User: Which surface of the target, an archaeal DUF3368 domain-containing protein, does this 84-residue minibinder cover?

Target: MLILDTDIASAFAKAGHFDALIQLFGKVGITPMVYEELQTPLMHGYTYPDEIFDKAELVTISGEEQRDYLKLLDQHSKIGKGEIECMVVCRKRGFLFSSFDKKAMTLAKESGVKVMVAGAIFKGFLLKGVATKKEVLKIQQDIETSDNRSLEMEL

Starting binder: MSEEERLRRRIYQGFLRQADVEFDFVVRRMRRRGATLEEIREAIVKGLAKVLEDAGEEAEKVYEEQVERAERVWEEVQEEARRQ

Here is the predicted structure of the unmutated complex.
Amino acid sequence: MLILDTDIASAFAKAGHFDALIQLFGKVGITPMVYEELQTPLMHGYTYPDEIFDKAELVTISGEEQRDYLKLLDQHSKIGKGEIECMVVCRKRGFLFSSFDKKAMTLAKESGVKVMVAGAIFKGFLLKGVATKKEVLKIQQDIETSDNRSLEMEL
Amino acid sequence: MSEEERLRRRIYQGFLRQADVEFDFVVRRMRRRGATLEEIREAIVKGLAKVLEDAGEEAEKVYEEQVERAERVWEEVQEEARRQ
């Protein structure tokens, strides 16, 4: 299962390409704190979080994972709570983690978490036949436009 | 207050927050998928049982709060259904 940080989930949903993630990974998940972060755009009238909630699994954490979460949070105060929560689940359960935040992804790798950077996701679309190269470039452009983001990557 | 007791309180607050999310997520998804009131009620009851199981030894401390939360969620679901 791929666990999505808020920024990845939002980027794909806003661009209209969340289904591509489902086609590639089969199942995608969000944690409770990612769910809560997605309430802000809902309160501002955006609707893209509804697609995420319809299609992603909610992955809650156990008491032992709560202890790990608090310990890791205290050790890395500059990394977001949602990112720490995702890492703890991924480490304990062997799930894949994806985020645009380079510091979070570096910490995840150092903690033994398997990571999927955006570039690896795009290559996955090509390798698994989810999208052609032209379609992957379209997905990239749509994300850059709708999420006001420069991806700075090549295929 | 000891460092261990502070940690236990933080874990407890984490469970309360997670429970709020789980109830809201399940009910939201089921409403969007056209679930019946009976199906939603059953999911709320299962969600309560899961929250208490996840709390483990702390379940007695959270029990009344979680029952009250489940009842409020159920009341909200019934109110929404009257509008439909």

Reply: Its first helix lies across a hydrophobic patch formed by the target's Pro32, Tyr35, Phe53 and Leu58. One end reaches the target's acidic Asp50 and Asp54, and the other meets the helix bearing Gly63, Gln66, Arg67 and Leu70. All structures and effects on binding here are computed, not measured.

User: Does F15N with D54L reduce the binder's affinity for the target?

Reply: No, predicted affinity increases, and this variant becomes the running best. Binder Phe15 rests against target Ser62 and Gly63, whereas Asn15 hydrogen-bonds to target Gln66. Binder position 54, in the second helix, makes no steady contact before or after. Neither edit can be credited separately.

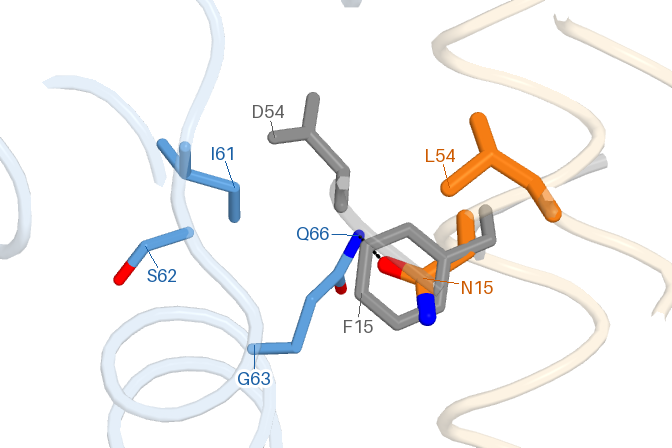
F15N and D54L with target Ile61, Ser62, Gly63 and Gln66, showing old side chains in gray, new ones in orange and target residues in blue. Throughout, dashed lines are the polar contacts of just the one model drawn; only those that persist from model to model count as bonds in the text.

User: Tell me whether the N15I, R29E variant gains or loses affinity.

Reply: It loses predicted affinity and is set aside. Binder Ile15 only grazes target Gln66, and binder Glu29 loses Arg29's hydrogen bonds to the target backbone at Phe53, Asp54 and Ala56. Glutamate cannot donate to backbone carbonyls, and its charge probably suits this acidic region poorly.

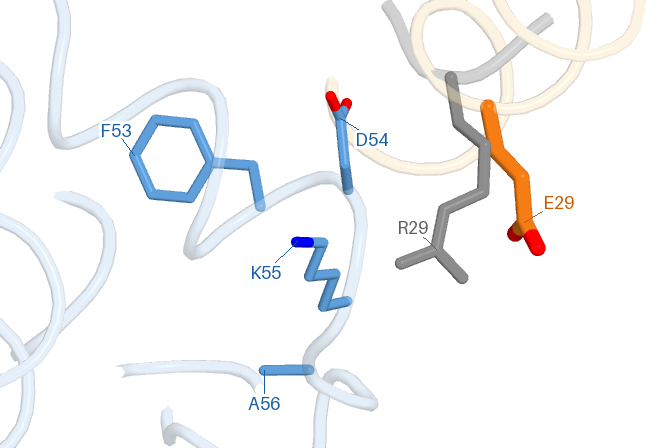
R29E beside target Phe53, Asp54, Lys55 and Ala56.

User: Should I expect N15L with E71K to leave binding intact, or change it?

Reply: Expect it to stay intact, so the running best stands. Binder Leu15 trades the hydrogen bond to target Gln66 for packing against Gly63. Binder position 71, in the third helix, has no lasting target contact whichever charge it carries.

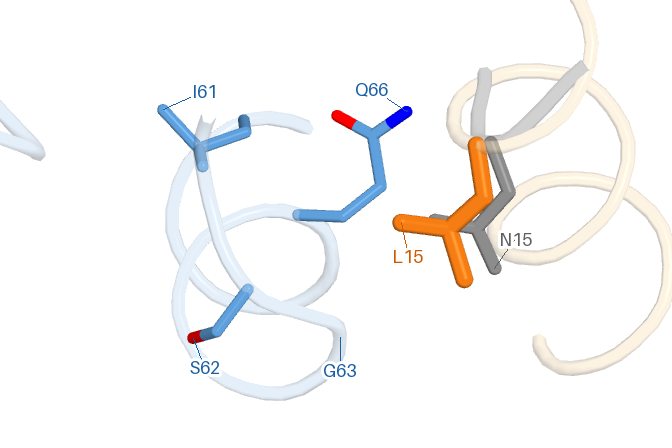
N15L near target Ile61, Ser62, Gly63 and Gln66.

User: Does N15L alone cost us anything in binding?

Reply: No cost; predicted binding holds, and the running best keeps Asn15. The leucine lies against target Gly63 and Gln66, suggesting that nonpolar packing here is worth about as much as the hydrogen bond it replaces.

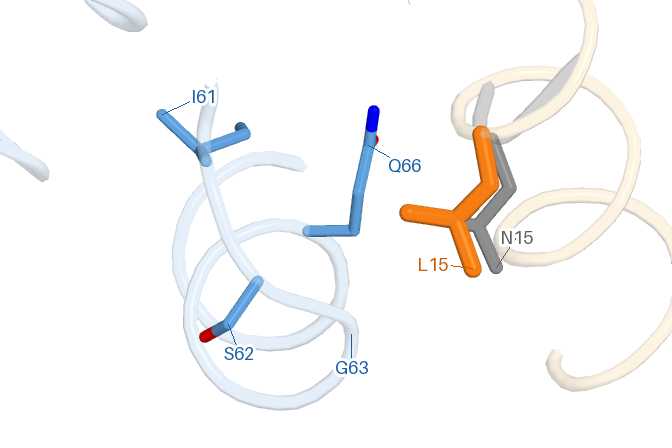
N15L alongside target Gly63 and Gln66.

User: Does R17S with R29W reduce affinity?

Reply: Yes, predicted affinity falls sharply, and both edits are dropped. Binder Arg17 forms a salt bridge with target Glu36, which the short, neutral serine cannot replace. Binder Trp29 loses the arginine's backbone hydrogen bonds and finds no stable partner. Either loss could be responsible, or both.

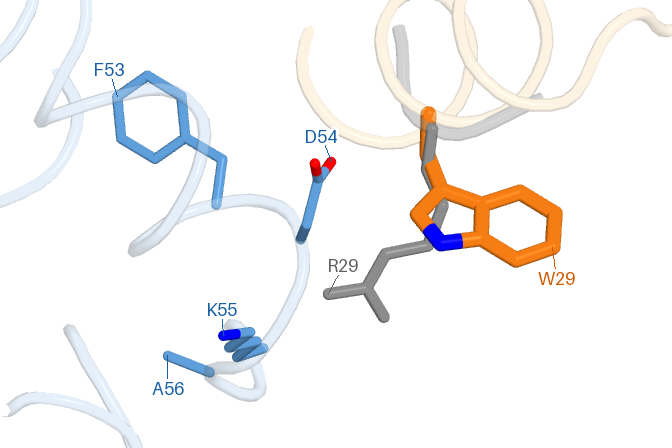
R29W with the target stretch from Phe53 to Ala56.

User: Does the E58Y variant gain or lose affinity?

Reply: Neither; computed affinity is about the same, and the edit is not kept. Binder position 58 sits in a loop, where neither glutamate nor tyrosine holds a contact with the target in this design.

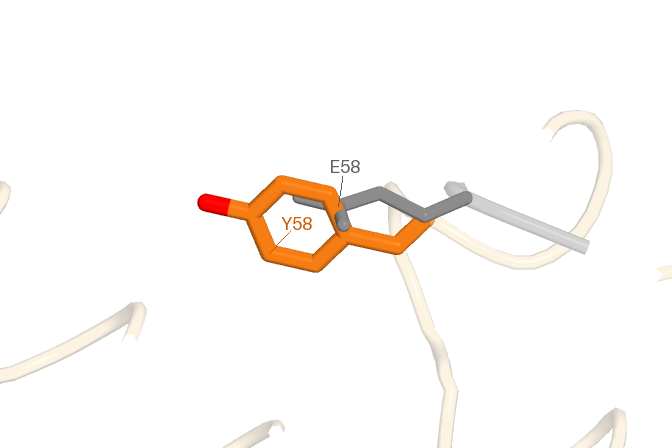
E58Y, with no target residue near enough to draw.

User: Should I expect V21E with R29F to change binding?

Reply: Yes, much for the worse in the prediction, so neither is adopted. The variant cannot be placed reliably on the target, leaving its contacts unknown. In the running best, binder Val21 nestles among target Pro32, Tyr35, Glu36 and Leu58, where burying an acid would plausibly be costly. Phenylalanine also cannot supply binder Arg29's hydrogen bonds.

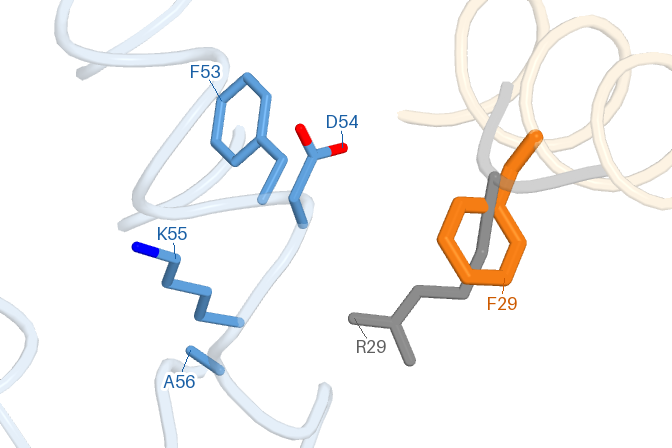
R29F, with the variant overlaid on the earlier design's pose, beside target Phe53 to Ala56.

User: Does G14R with N15M cost us any binding?

Reply: No, modelled binding holds, leaving the running best as it is. Binder Gly14 hydrogen-bonds to target Gln66 through its backbone. Arg14 also bonds to Gln66, lies against target Tyr69 and Leu70, and pairs with Glu85, while binder Met15 swaps a hydrogen bond for packing. Binder Arg28 loses its salt bridges, which may offset the additions.

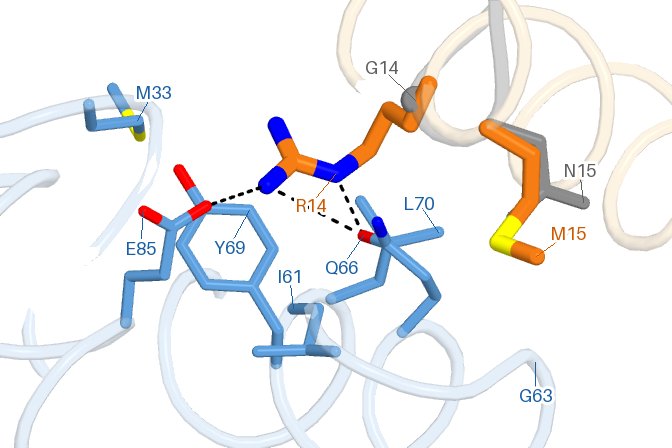
G14R and N15M with target Gln66, Tyr69, Leu70 and Glu85.

User: Does N15L with Q66M reduce the binder's affinity?

Reply: No, predicted affinity rises greatly, making this the running best. Binder Leu15 meets target Gly63, and binder Asp24 and Arg28 gain hydrogen bonds to target Tyr35, with Arg28 also reaching target Gln39. Since N15L alone is neutral, Q66M appears to matter, at least alongside Leu15. Yet binder Met66, in the third helix, has no steady target contact, so the contacts leave its role unexplained.

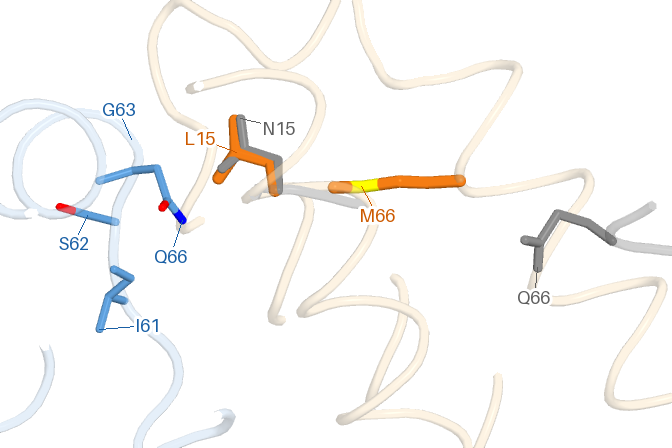
N15L and Q66M, shown with the target's Ile61, Ser62, Gly63 and Gln66.

User: Tell me whether R28Y with R29M gains or loses affinity.

Reply: Neither; predicted affinity is steady, and both arginines stay. Binder Tyr28 gives up hydrogen bonds to target Tyr35 and Gln39, but bonds to Asp50 and sits against Leu42 and Phe53. Binder Met29 replaces backbone hydrogen bonds with packing against target Phe53 and Asp54. Binder Arg29 thus seems replaceable when other contacts compensate.

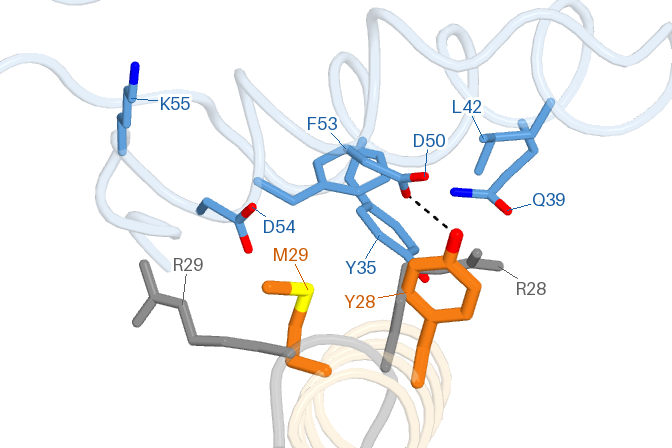
R28Y and R29M among target Tyr35, Gln39, Leu42, Asp50, Phe53 and Asp54.

User: Should I expect I11Y to leave binding intact, or change it?

Reply: Expect a large change for the worse, so Ile11 stays. Tyrosine still touches target Gln66 and Arg67 and adds Gly63, but binder Leu7 loses target Leu70, and binder Leu15 loses Gly63. The bulky ring probably disturbs its neighbors' fit.

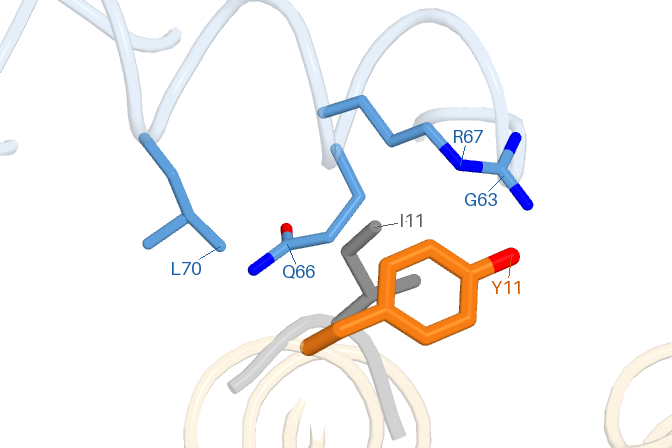
I11Y beside target Gly63, Gln66, Arg67 and Leu70.

User: Does E58Y cost us anything on the current running best?

Reply: No, it gains predicted binding and is carried forward. Where the glutamate has no steady partner, binder Tyr58 lies against target Gly63 and hydrogen-bonds to Arg67. Binder Leu54 also picks up target Ile61. The same edit is neutral without binder Leu15 and Met66, so these may help position the loop.

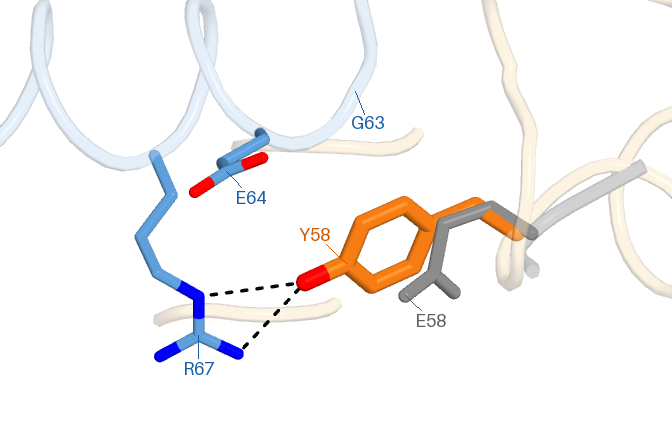
E58Y with target Gly63, Glu64 and Arg67.

User: Does I11V with L15P reduce affinity?

Reply: Yes, computed affinity drops steeply, and the variant is discarded. Binder Val11 retains target Gln66 and Arg67, but binder Pro15 loses target Gly63, and binder Glu4 loses its salt bridge to Arg67. Proline lacks the backbone hydrogen a helix needs, making it the likelier cause, though the edits are not separated.

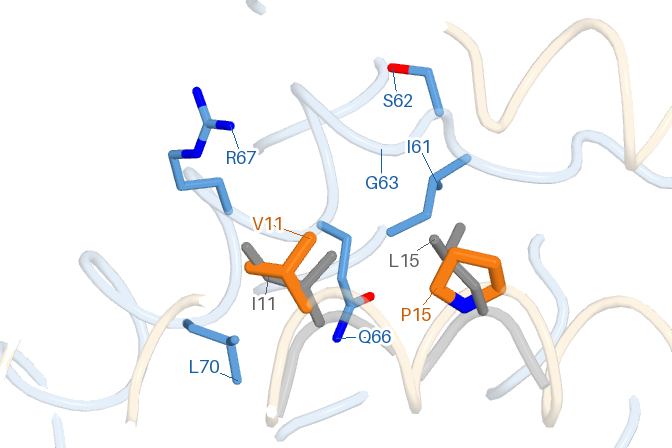
I11V and L15P near target Gly63, Gln66, Arg67 and Leu70.

User: Does the R10L, D24S variant gain or lose affinity?

Reply: Neither, by the prediction, so the running best stands. Binder Leu10 keeps the contact with target Leu70 without Arg10's salt bridge to target Asp74, suggesting that bridge is dispensable. Binder Ser24 touches and hydrogen-bonds to target Tyr35, as the aspartate does.

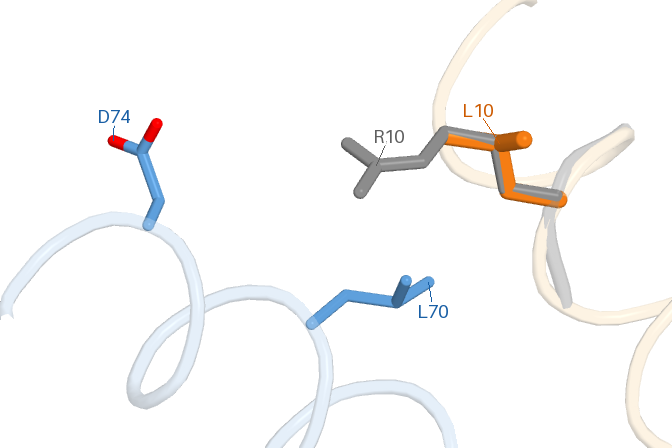
R10L beside target Leu70 and Asp74.

User: Should I expect Y58R to leave binding intact, or change it?

Reply: Expect it to change, far for the worse, so Tyr58 stays. Binder Arg58 loses the tyrosine's contacts with target Gly63 and Arg67, while binder Lys50 and Leu54 lose contacts with the target's loop at Leu58, Thr60 and Ile61. Repulsion from target Arg67 and the missing ring plausibly loosen this edge.

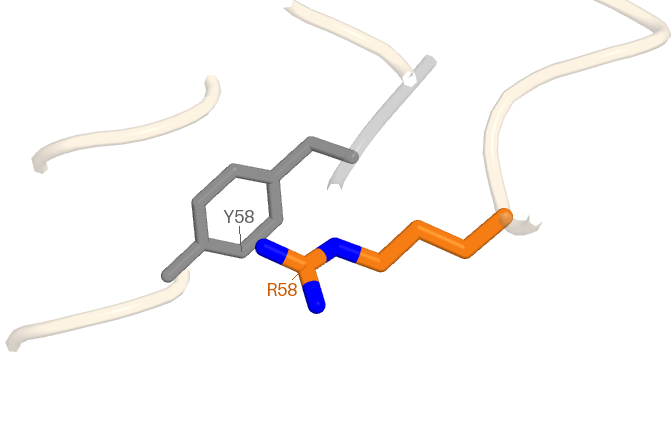
Y58R, with the old binder overlaid on the new pose and no target residue near enough to draw.

User: Does Q18A cost us anything in binding?

Reply: No cost; modelled binding holds, though the edit is not kept. Binder Ala18 still touches target Pro32 but gives up the glutamine's contacts with Thr60 and Ile61, including a hydrogen bond to the latter's backbone. A new hydrogen bond from binder Glu22 to target Thr60 may compensate.

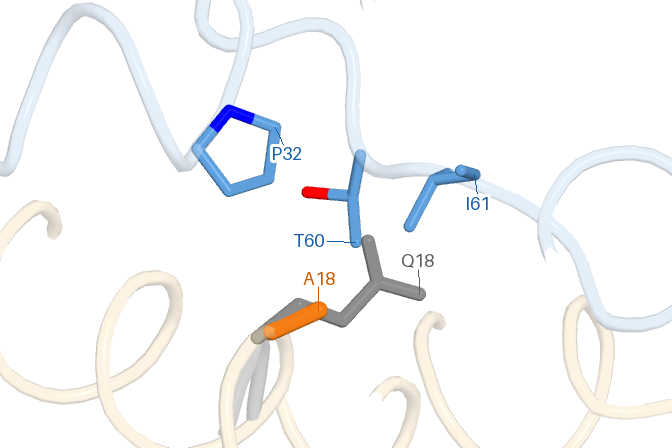
Q18A with target Pro32, Thr60 and Ile61.

User: Does G14R with E22R reduce affinity?

Reply: No, predicted affinity is steady, and neither edit is kept. Binder Arg14 again reaches target Gln66, Tyr69, Leu70 and Glu85. Binder Glu22 only touches target Leu58, whereas Arg22 hydrogen-bonds to its backbone and to target Thr60. Binder Lys50 loses its own bond to that backbone and binder Leu54 loses target Ile61, so gains and losses may cancel.

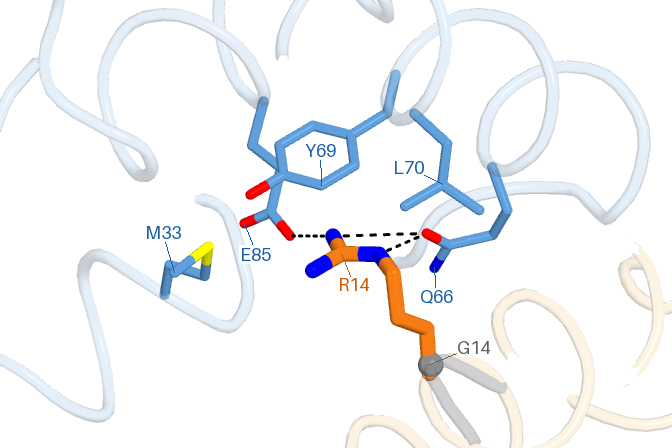
G14R among target Met33, Gln66, Tyr69, Leu70 and Glu85.

User: Tell me whether D24N gains or loses affinity.

Reply: Neither; computed affinity is unchanged, and Asp24 stays. Binder Asn24 only brushes target Tyr35, so the aspartate's hydrogen bond probably contributes little.

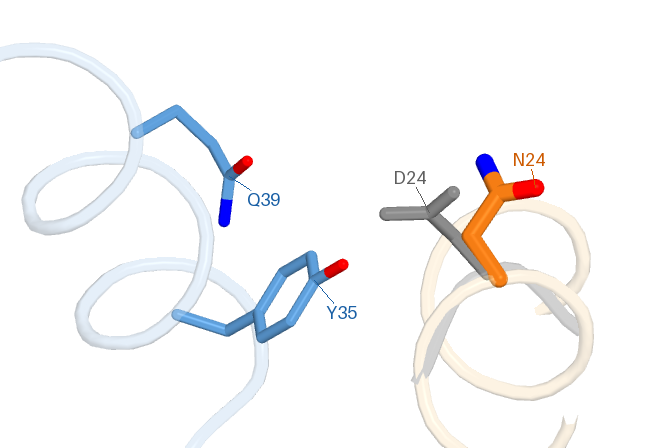
D24N beside target Tyr35 and Gln39.

User: Which design is best overall?

Reply: The one carrying F15L, D54L, E58Y and Q66M relative to the start. It is predicted to bind far better, with a confidently modelled interface.

Its sequence: MSEEERLRRRIYQGLLRQADVEFDFVVRRMRRRGATLEEIREAIVKGLAKVLELAGEYAEKVYEEMVERAERVWEEVQEEARRQ

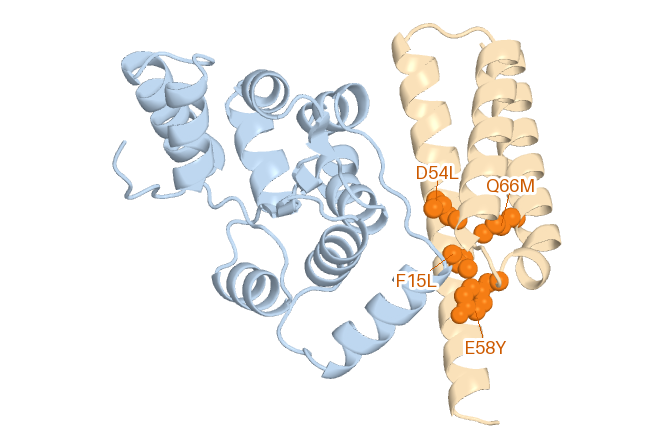
The final complex, with the target pale blue, the binder pale orange and side chains that differ from the start as orange spheres.

User: What does this target want from a binder?

Reply: The predictions favor a helix with nonpolar Val21 and Phe25 on the target's hydrophobic patch, Ile11 against target Gln66 and Arg67, and Leu15 over target Gly63. They favor keeping binder Arg17 opposite target Glu36. Near target Asp50 to Ala56, binder positions 28 and 29 work as two arginines or as tyrosine with methionine. Binder Leu54 and Tyr58 extend the interface along target Thr60 to Arg67, with binder Met66 apparently helping indirectly.

The predictions disfavor tyrosine at binder position 11 and arginine at 58. From paired edits, they also caution against proline at 15, serine at 17, glutamate at 21, and an acidic or aromatic residue at 29. Binder positions 10, 14, 18, 22 and 24 tolerate the edits tried, and extra contacts alone do not ensure stronger predicted binding.